The target is a nucleotidyltransferase, with this sequence: MKEDSVYLNHILDSIKNVFSDTKNFTLEKFLGNRQVKDAVTRNVEIIGEAVKRLSKETQQDYSDVPWQKIARTRDMLIHHYFDVDDQQLWKIVEDDLPKLKVSIEKILNKNI

The starting binder is a nanobody, numbered sequentially along its chain: EVQLVESGGGLVQAGGSLRLSCVASGIVGRLVNMAWYRQPPGNERDWVATIVGDDLDYADSVKGRFTVSRDNAKNTLYLQMNSLEPEDTATYYCWDNYREIWGQGTLVTVSS

A model of the two together, with the target as the first chain:
Amino acid sequence: MKEDSVYLNHILDSIKNVFSDTKNFTLEKFLGNRQVKDAVTRNVEIIGEAVKRLSKETQQDYSDVPWQKIARTRDMLIHHYFDVDDQQLWKIVEDDLPKLKVSIEKILNKNI
Amino acid sequence: EVQLVESGGGLVQAGGSLRLSCVASGIVGRLVNMAWYRQPPGNERDWVATIVGDDLDYADSVKGRFTVSRDNAKNTLYLQMNSLEPEDTATYYCWDNYREIWGQGTLVTVSS
Repeated sequence: MKEDSVYLNHILDSIKNVFSDTKNFTLEKFLGNRQVKDAVTRNVEIIGEAVKRLSKETQQDYSDVPWQKIARTRDMLIHHYFDVDDQQLWKIVEDDLPKLKVSIEKILNKNI
Repeated sequence: EVQLVESGGGLVQAGGSLRLSCVASGIVGRLVNMAWYRQPPGNERDWVATIVGDDLDYADSVKGRFTVSRDNAKNTLYLQMNSLEPEDTATYYCWDNYREIWGQGTLVTVSS
């Protein structure tokens, strides 16, 4: 439980880094900025690693979060099975991370 | 400069309705992760509702009475408040969770 709080805060911090790095970006600006793409990729990898370290109890208690998908995304990035699809990475930033942030905040504080 | 400006507050009788607006200016992109909070007189700020993408979540005290919506073309978040009760009296605030920005607030007073 206390150990999960550390990993949940790591997830939250990494999401905030992504949001800071992509603040007011469009997809077109993101596609043209390799430095920001690399930073986003690194933070998504950190998020996935922290998710893998969360207890099964926490993952089961909050099963509406796609924990397995998040961890699998990190594995794909680390192993370089495929070229990173920049448009798919942008969808993670724009759609998935905002939802995850709300979920993590609820777990940590029960209120937002 | 990025700003959130709420409007639509006022005095309304119990059982009445109001529609609040939160206009975001200086923003490039979409309003993806937004929330409404309220601060009753002499009390702490309470969460009211969250919209993240297509996902909506409401505090138990407002479920069935309040509806959040968003118009991305106008960068505007809405809160439709129906069946208002005196306990709904508060200053209502818009929150952009992605950019971590509060609006200035709009006062809603519900009289019996």

All structures and outcomes here were computed, and none has been confirmed by experiment.

The first design made the swap Y98S in CDR3. In the starting nanobody, which served as the reference, Tyr98 lay against the target's Phe19 and hydrogen-bonded to both the side chain and the backbone of its Thr22. The calculation disfavored the swap. The variant could not be placed reliably on the target, so its contacts are unknown. Serine keeps a hydroxyl group, but it probably cannot reach as far, and it has no ring to cover Phe19.

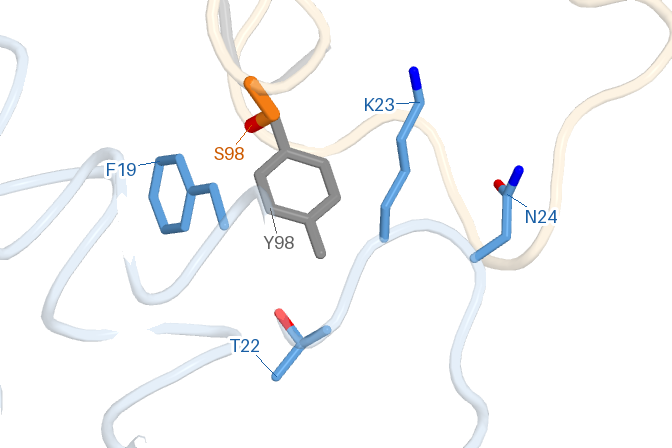
Y98S laid onto the reference pose near the target's Phe19, Thr22, Lys23 and Asn24, with the old side chain in gray, the new one in orange and target residues in blue. Only one of the repeated predictions is pictured each time, with dashes for its possible hydrogen bonds; the description keeps to bonds found in a majority of the models.

The next design combined R30D in CDR1 with D55N in CDR2. The binder's Arg30 had rested against the target's Glu94 and formed a salt bridge with it, while the binder's Asp55 had paired with the target's Lys99. Together the swaps were disfavored by the calculation, and no dependable pose emerged. One put a negative charge where an acidic partner had been, and the other neutralized a lysine's partner. Either or both could have been responsible.

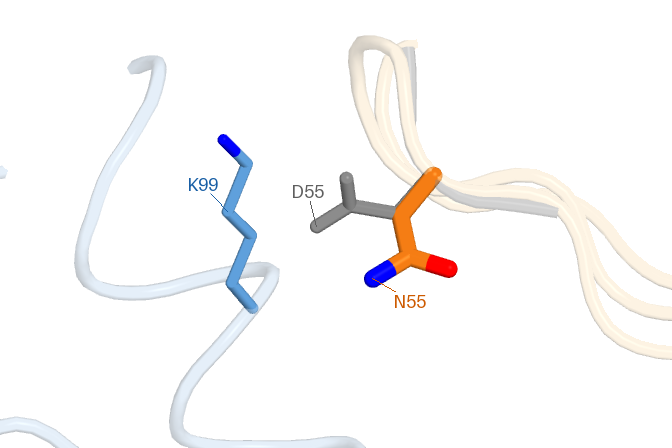
D55N laid onto the reference pose beside the target's Lys99.

R30K changed only the binder's Arg30, the partner of the target's Glu94. The calculation was indifferent to it, and the reference stayed as it was. Lys30 merely grazed Glu94, and the framework residue Tyr37 lost its hold on the target's Ile112. Keeping the positive charge may have been enough here, though the contacts do not explain why these losses cost so little.

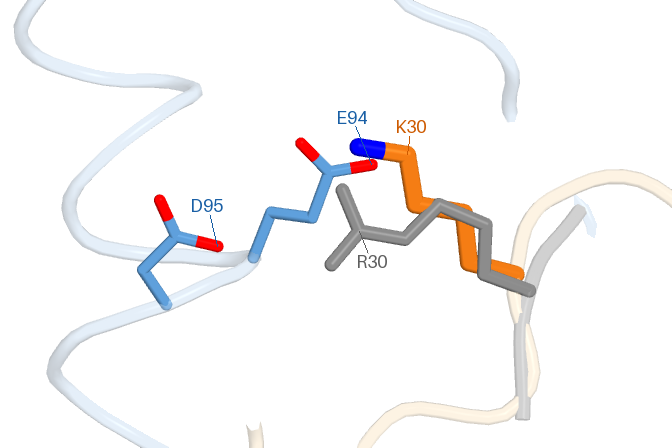
R30K with the target's Glu94 and Asp95.

Y98N again replaced the binder tyrosine that touched the target's Phe19 and Thr22. This design was disfavored by the calculation, and its position on the target was uncertain. Asparagine can donate and accept hydrogen bonds, but like serine it is short and not aromatic. The two results suggest that polarity alone cannot replace the tyrosine's reach and flat surface.

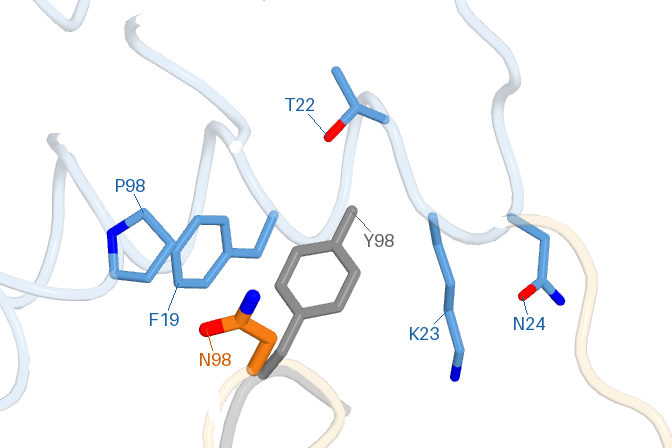
Y98N with the target's Phe19, Thr22, Lys23, Asn24 and Pro98.

With D55S, the binder aspartate that paired with the target's Lys99 was changed on its own. The calculation disfavored the serine and gave no trustworthy pose. A hydroxyl cannot form a salt bridge, so the likely cost was the loss of a negative charge next to the lysine. The asparagine tried earlier had lacked that charge too.

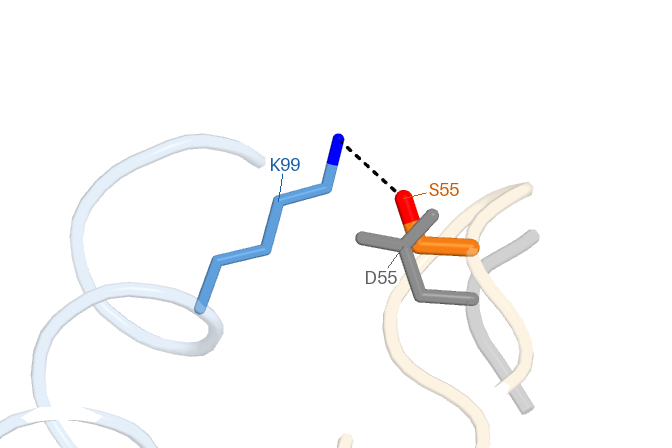
D55S beside the target's Lys99.

In CDR1, V28L lengthened a binder side chain that had nestled against Asn24, in a loop of the target. The swap was disfavored by the calculation, with no settled placement to inspect. Leucine is as hydrophobic as valine but longer and branched farther from the backbone, so it may have fitted this spot less well.

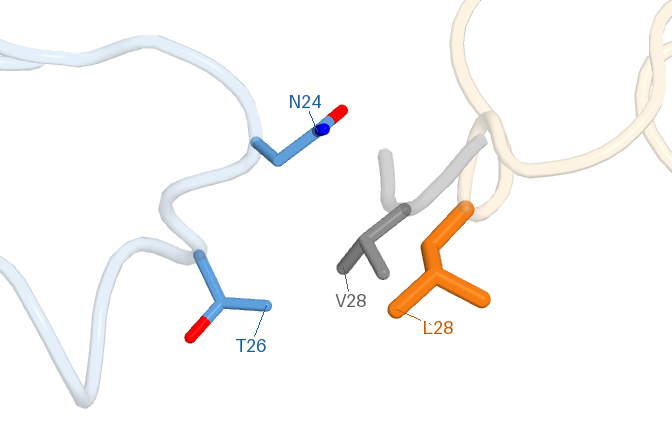
V28L laid onto the reference pose near the target's Asn24 and Thr26.

G53P altered a CDR2 glycine that had made no consistent contact with the target. The calculation favored it, and this design became the reference. Pro53 sat against the target's Asp95 and Pro98. Elsewhere, the binder's Tyr98 gained contact with the target's Lys23, while the binder's Tyr37 let go of the target's Ile112. Proline probably helped by adding a compact nonpolar surface against the target helix, and perhaps by stiffening the loop, since it allows far fewer backbone conformations than glycine.

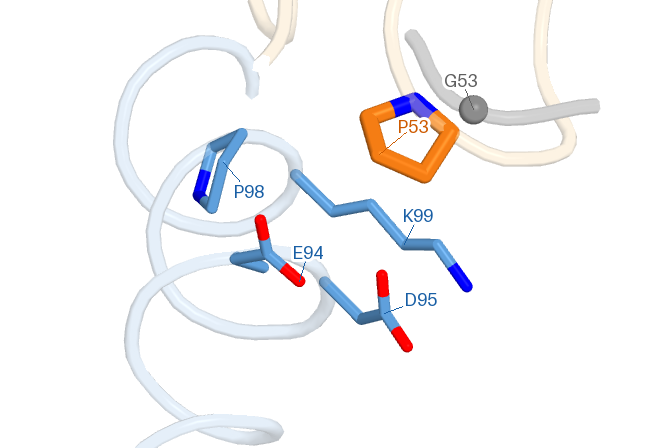
G53P with the target's Glu94, Asp95, Pro98 and Lys99.

R30K was then tried with Pro53 in place. In this reference, the binder's Arg30 leaned on the target's Glu94 and made salt bridges to both Glu94 and Asp95. This time the swap was favored by the calculation, and it was carried forward. Lys30 bridged to Glu94 alone, so the contacts do not account for the gain. A swap that made no difference in one background can be worth retesting in another, here possibly because Pro53 had changed how the binder met the same stretch of helix.

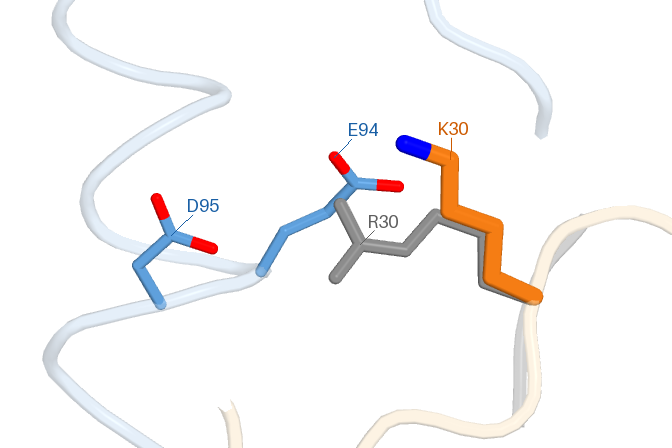
R30K with the target's Glu94 and Asp95.

The following design paired N97K with Y98R in CDR3. The binder's Asn97 had lain along the target's Lys101 and hydrogen-bonded to it and to Glu105. The binder's Tyr98 had touched the target's Phe19, Thr22 and Lys23. The calculation strongly disfavored the pair and could not position the variant with any certainty. Both swaps brought positive charge to a surface that already carried lysines, and one also removed the aromatic ring. These are plausible costs, but their shares cannot be separated.

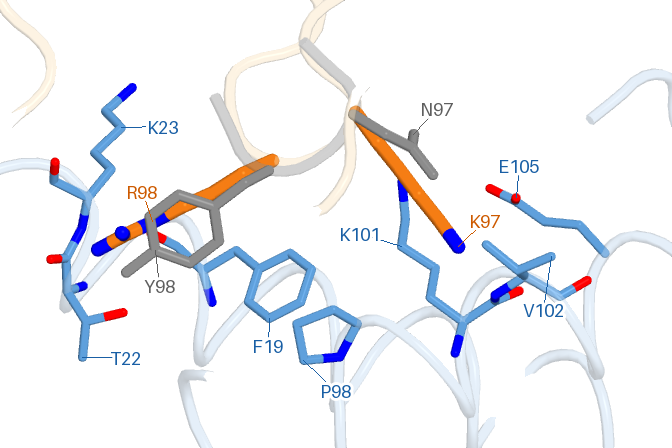
N97K and Y98R laid onto the reference pose near the target's Phe19, Thr22, Lys23, Lys101 and Glu105.

R99Q replaced a CDR3 arginine that had only brushed the target's Lys23. It was heavily disfavored by the calculation, and no reliable complex was found. So marginal a contact does not explain the result. Arg99 may have been supporting the shape of the binder's own loop, a role that contacts with the target would not reveal.

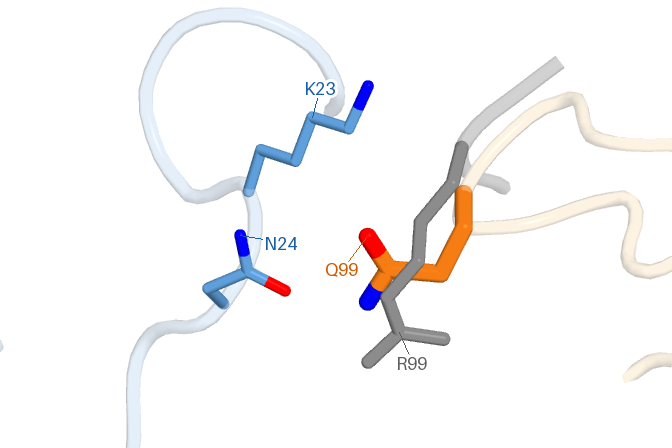
R99Q near the target's Lys23 and Asn24.

N33Y changed a CDR1 asparagine that had touched the target's Pro98 and hydrogen-bonded to its backbone. The calculation strongly favored this design, which became the reference with Lys30 and Pro53 retained. Tyr33 spread across the target's Pro98, Lys101 and Val102 and hydrogen-bonded to its Glu105. The binder's Val52 also regained contact with Val102, while the binder's Asn97 gave up its bond to Glu105 and a backbone bond to Lys101. Tyrosine seems well matched to this helix face, since its ring can cover proline, valine and the hydrocarbon stem of lysine while its hydroxyl reaches the glutamate.

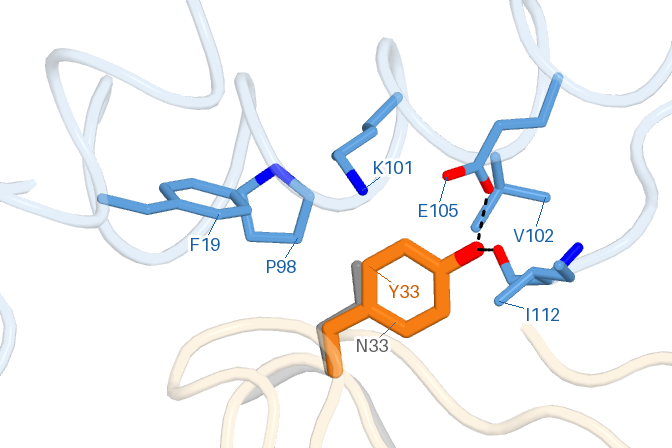
N33Y with the target's Pro98, Lys101, Val102 and Glu105.

Next came N97D, at a binder asparagine whose remaining contact was a hydrogen bond to the target's Lys101. The swap was strongly disfavored by the calculation. Asp97 did form a salt bridge with Lys101, but it also sat close to the target's negatively charged Glu105. That repulsion, perhaps with the cost of stripping water from a charged group, probably outweighed the new pairing. A charge has to suit all of its neighbors.

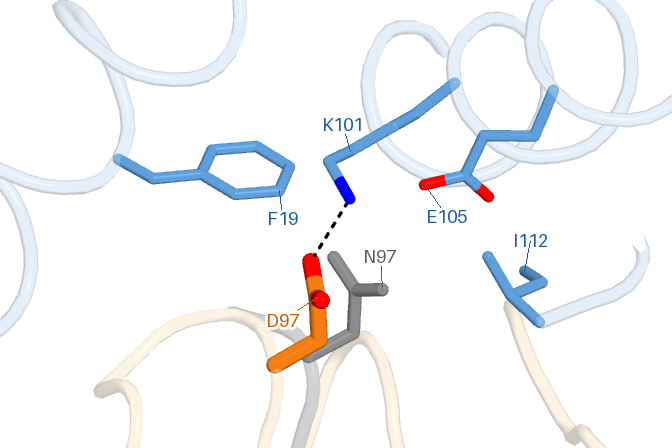
N97D with the target's Phe19, Lys101 and Glu105.

N97V put a nonpolar side chain in place of the same binder asparagine, the hydrogen-bond partner of the target's Lys101. The calculation disfavored it by a wide margin and left the pose in doubt. Valine avoids charge repulsion but has no side-chain group for hydrogen bonding, and its branching next to the backbone may also have sat poorly in the loop.

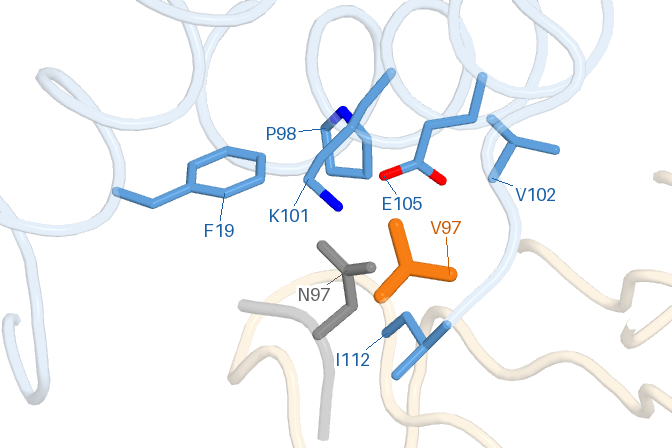
N97V with the target's Phe19, Pro98, Lys101 and Glu105.

Back in CDR1, V32L enlarged a binder valine that had fitted against the target's Glu94 and Pro98. This design was sharply disfavored by the calculation and had no well-defined placement. As at binder position 28, valine may already have filled the available room, leaving leucine to crowd the target or distort the loop.

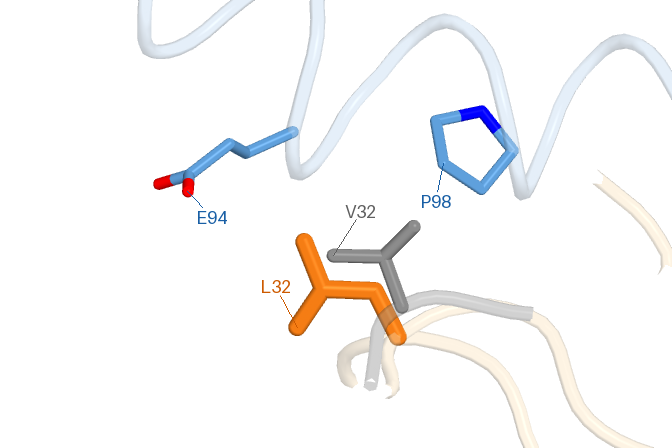
V32L laid onto the reference pose near the target's Glu94 and Pro98.

Two CDR2 swaps, L56T and D57Y, were made together. The binder's Leu56 had no lasting contact with the target, and its Asp57 had formed a salt bridge with the target's Lys106. The calculation favored the combination, and both swaps entered the reference. Thr56 still made no regular contact, whereas Tyr57 lay against the target's Val102, Lys106 and Ile112. The binder's Asp54 also gained a salt bridge to the target's Lys99. Broader nonpolar contact may have more than repaid the lost charge pair, but Thr56 could have contributed through loop shape, and neither swap was tested alone.

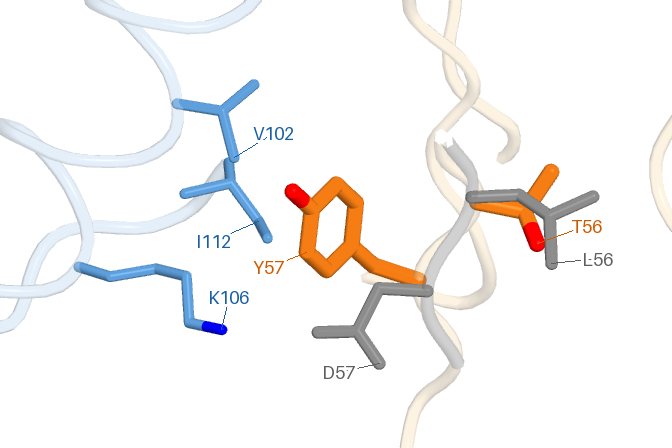
D57Y and L56T with the target's Val102, Lys106 and Ile112.

N97A trimmed the binder's Asn97, still hydrogen-bonded to the target's Lys101, down to a methyl group. The calculation disfavored the swap. Ala97 made only glancing contact with the target's Phe19, and the bond to Lys101 was gone. Taken with the aspartate, valine and lysine designs, this suggests that the position is best served by a neutral side chain that can hydrogen-bond.

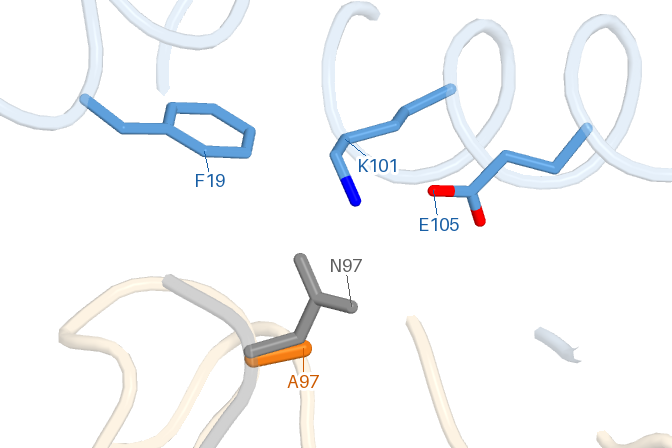
N97A with the target's Phe19, Lys101 and Glu105.

R99K kept the positive charge of the binder's Arg99, which still only skimmed the target's Lys23. The swap was strongly disfavored by the calculation, and the variant's pose was unresolved. Since both lysine and glutamine fared badly, neither charge nor a long polar side chain appeared sufficient. Arginine's flat guanidinium group may matter within the binder, but the interface contacts offer no explanation.

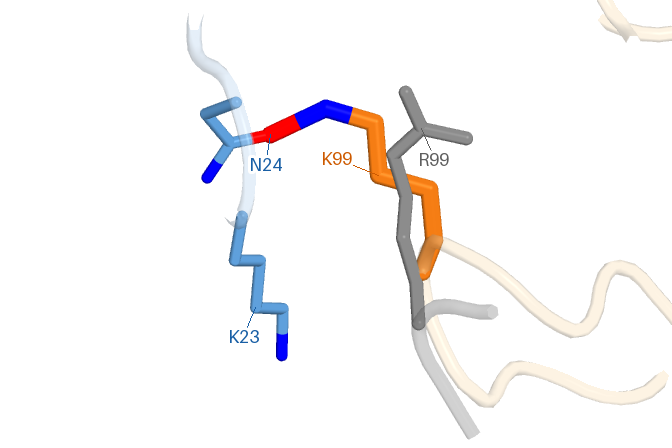
R99K near the target's Lys23 and Asn24.

The best design overall carried R30K, N33Y, G53P, L56T and D57Y. The calculation strongly favored it over the starting nanobody and modelled its interface with confidence.

Its sequence is: EVQLVESGGGLVQAGGSLRLSCVASGIVGKLVYMAWYRQPPGNERDWVATIVPDDTYYADSVKGRFTVSRDNAKNTLYLQMNSLEPEDTATYYCWDNYREIWGQGTLVTVSS

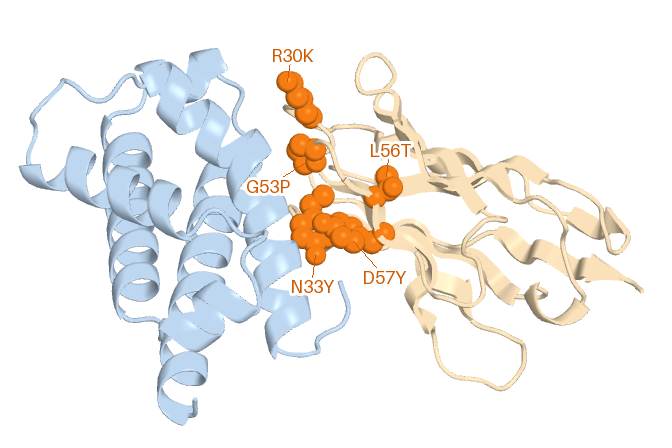
The whole final complex, with the target in pale blue, the binder in pale orange and the side chains that differ from the start as orange spheres.

On this target, the predictions favor a binder that covers the helix face around Pro98, Lys101 and Val102 with rings and compact nonpolar side chains. The binder's Tyr33 was central, adding a hydrogen bond to the target's Glu105, with the binder's Val32, Val52 and Pro53 gathered around the target's Pro98. The binder's Tyr57, introduced together with Thr56, extended that cover toward the target's Lys106 and Ile112. In the final model, the binder's Tyr33, Trp47 and Thr50 also met Ile112.

Around this core, the predictions favor a positive residue at binder position 30 facing the target's Glu94, preferably lysine once Pro53 is present, and acidic CDR2 residues near the target's Lys99. The binder's Asp55 filled that role at the start and its Asp54 at the end. In CDR3, they favor a neutral asparagine at 97 for the target's Lys101, a tyrosine at 98 for the target's Phe19, Thr22 and Lys23, and an arginine at 99 despite its scant contact. They weigh against enlarging the binder's valines at 28 and 32 to leucine, exchanging its Tyr98 for a small polar residue, and placing a charged or nonpolar side chain at its position 97.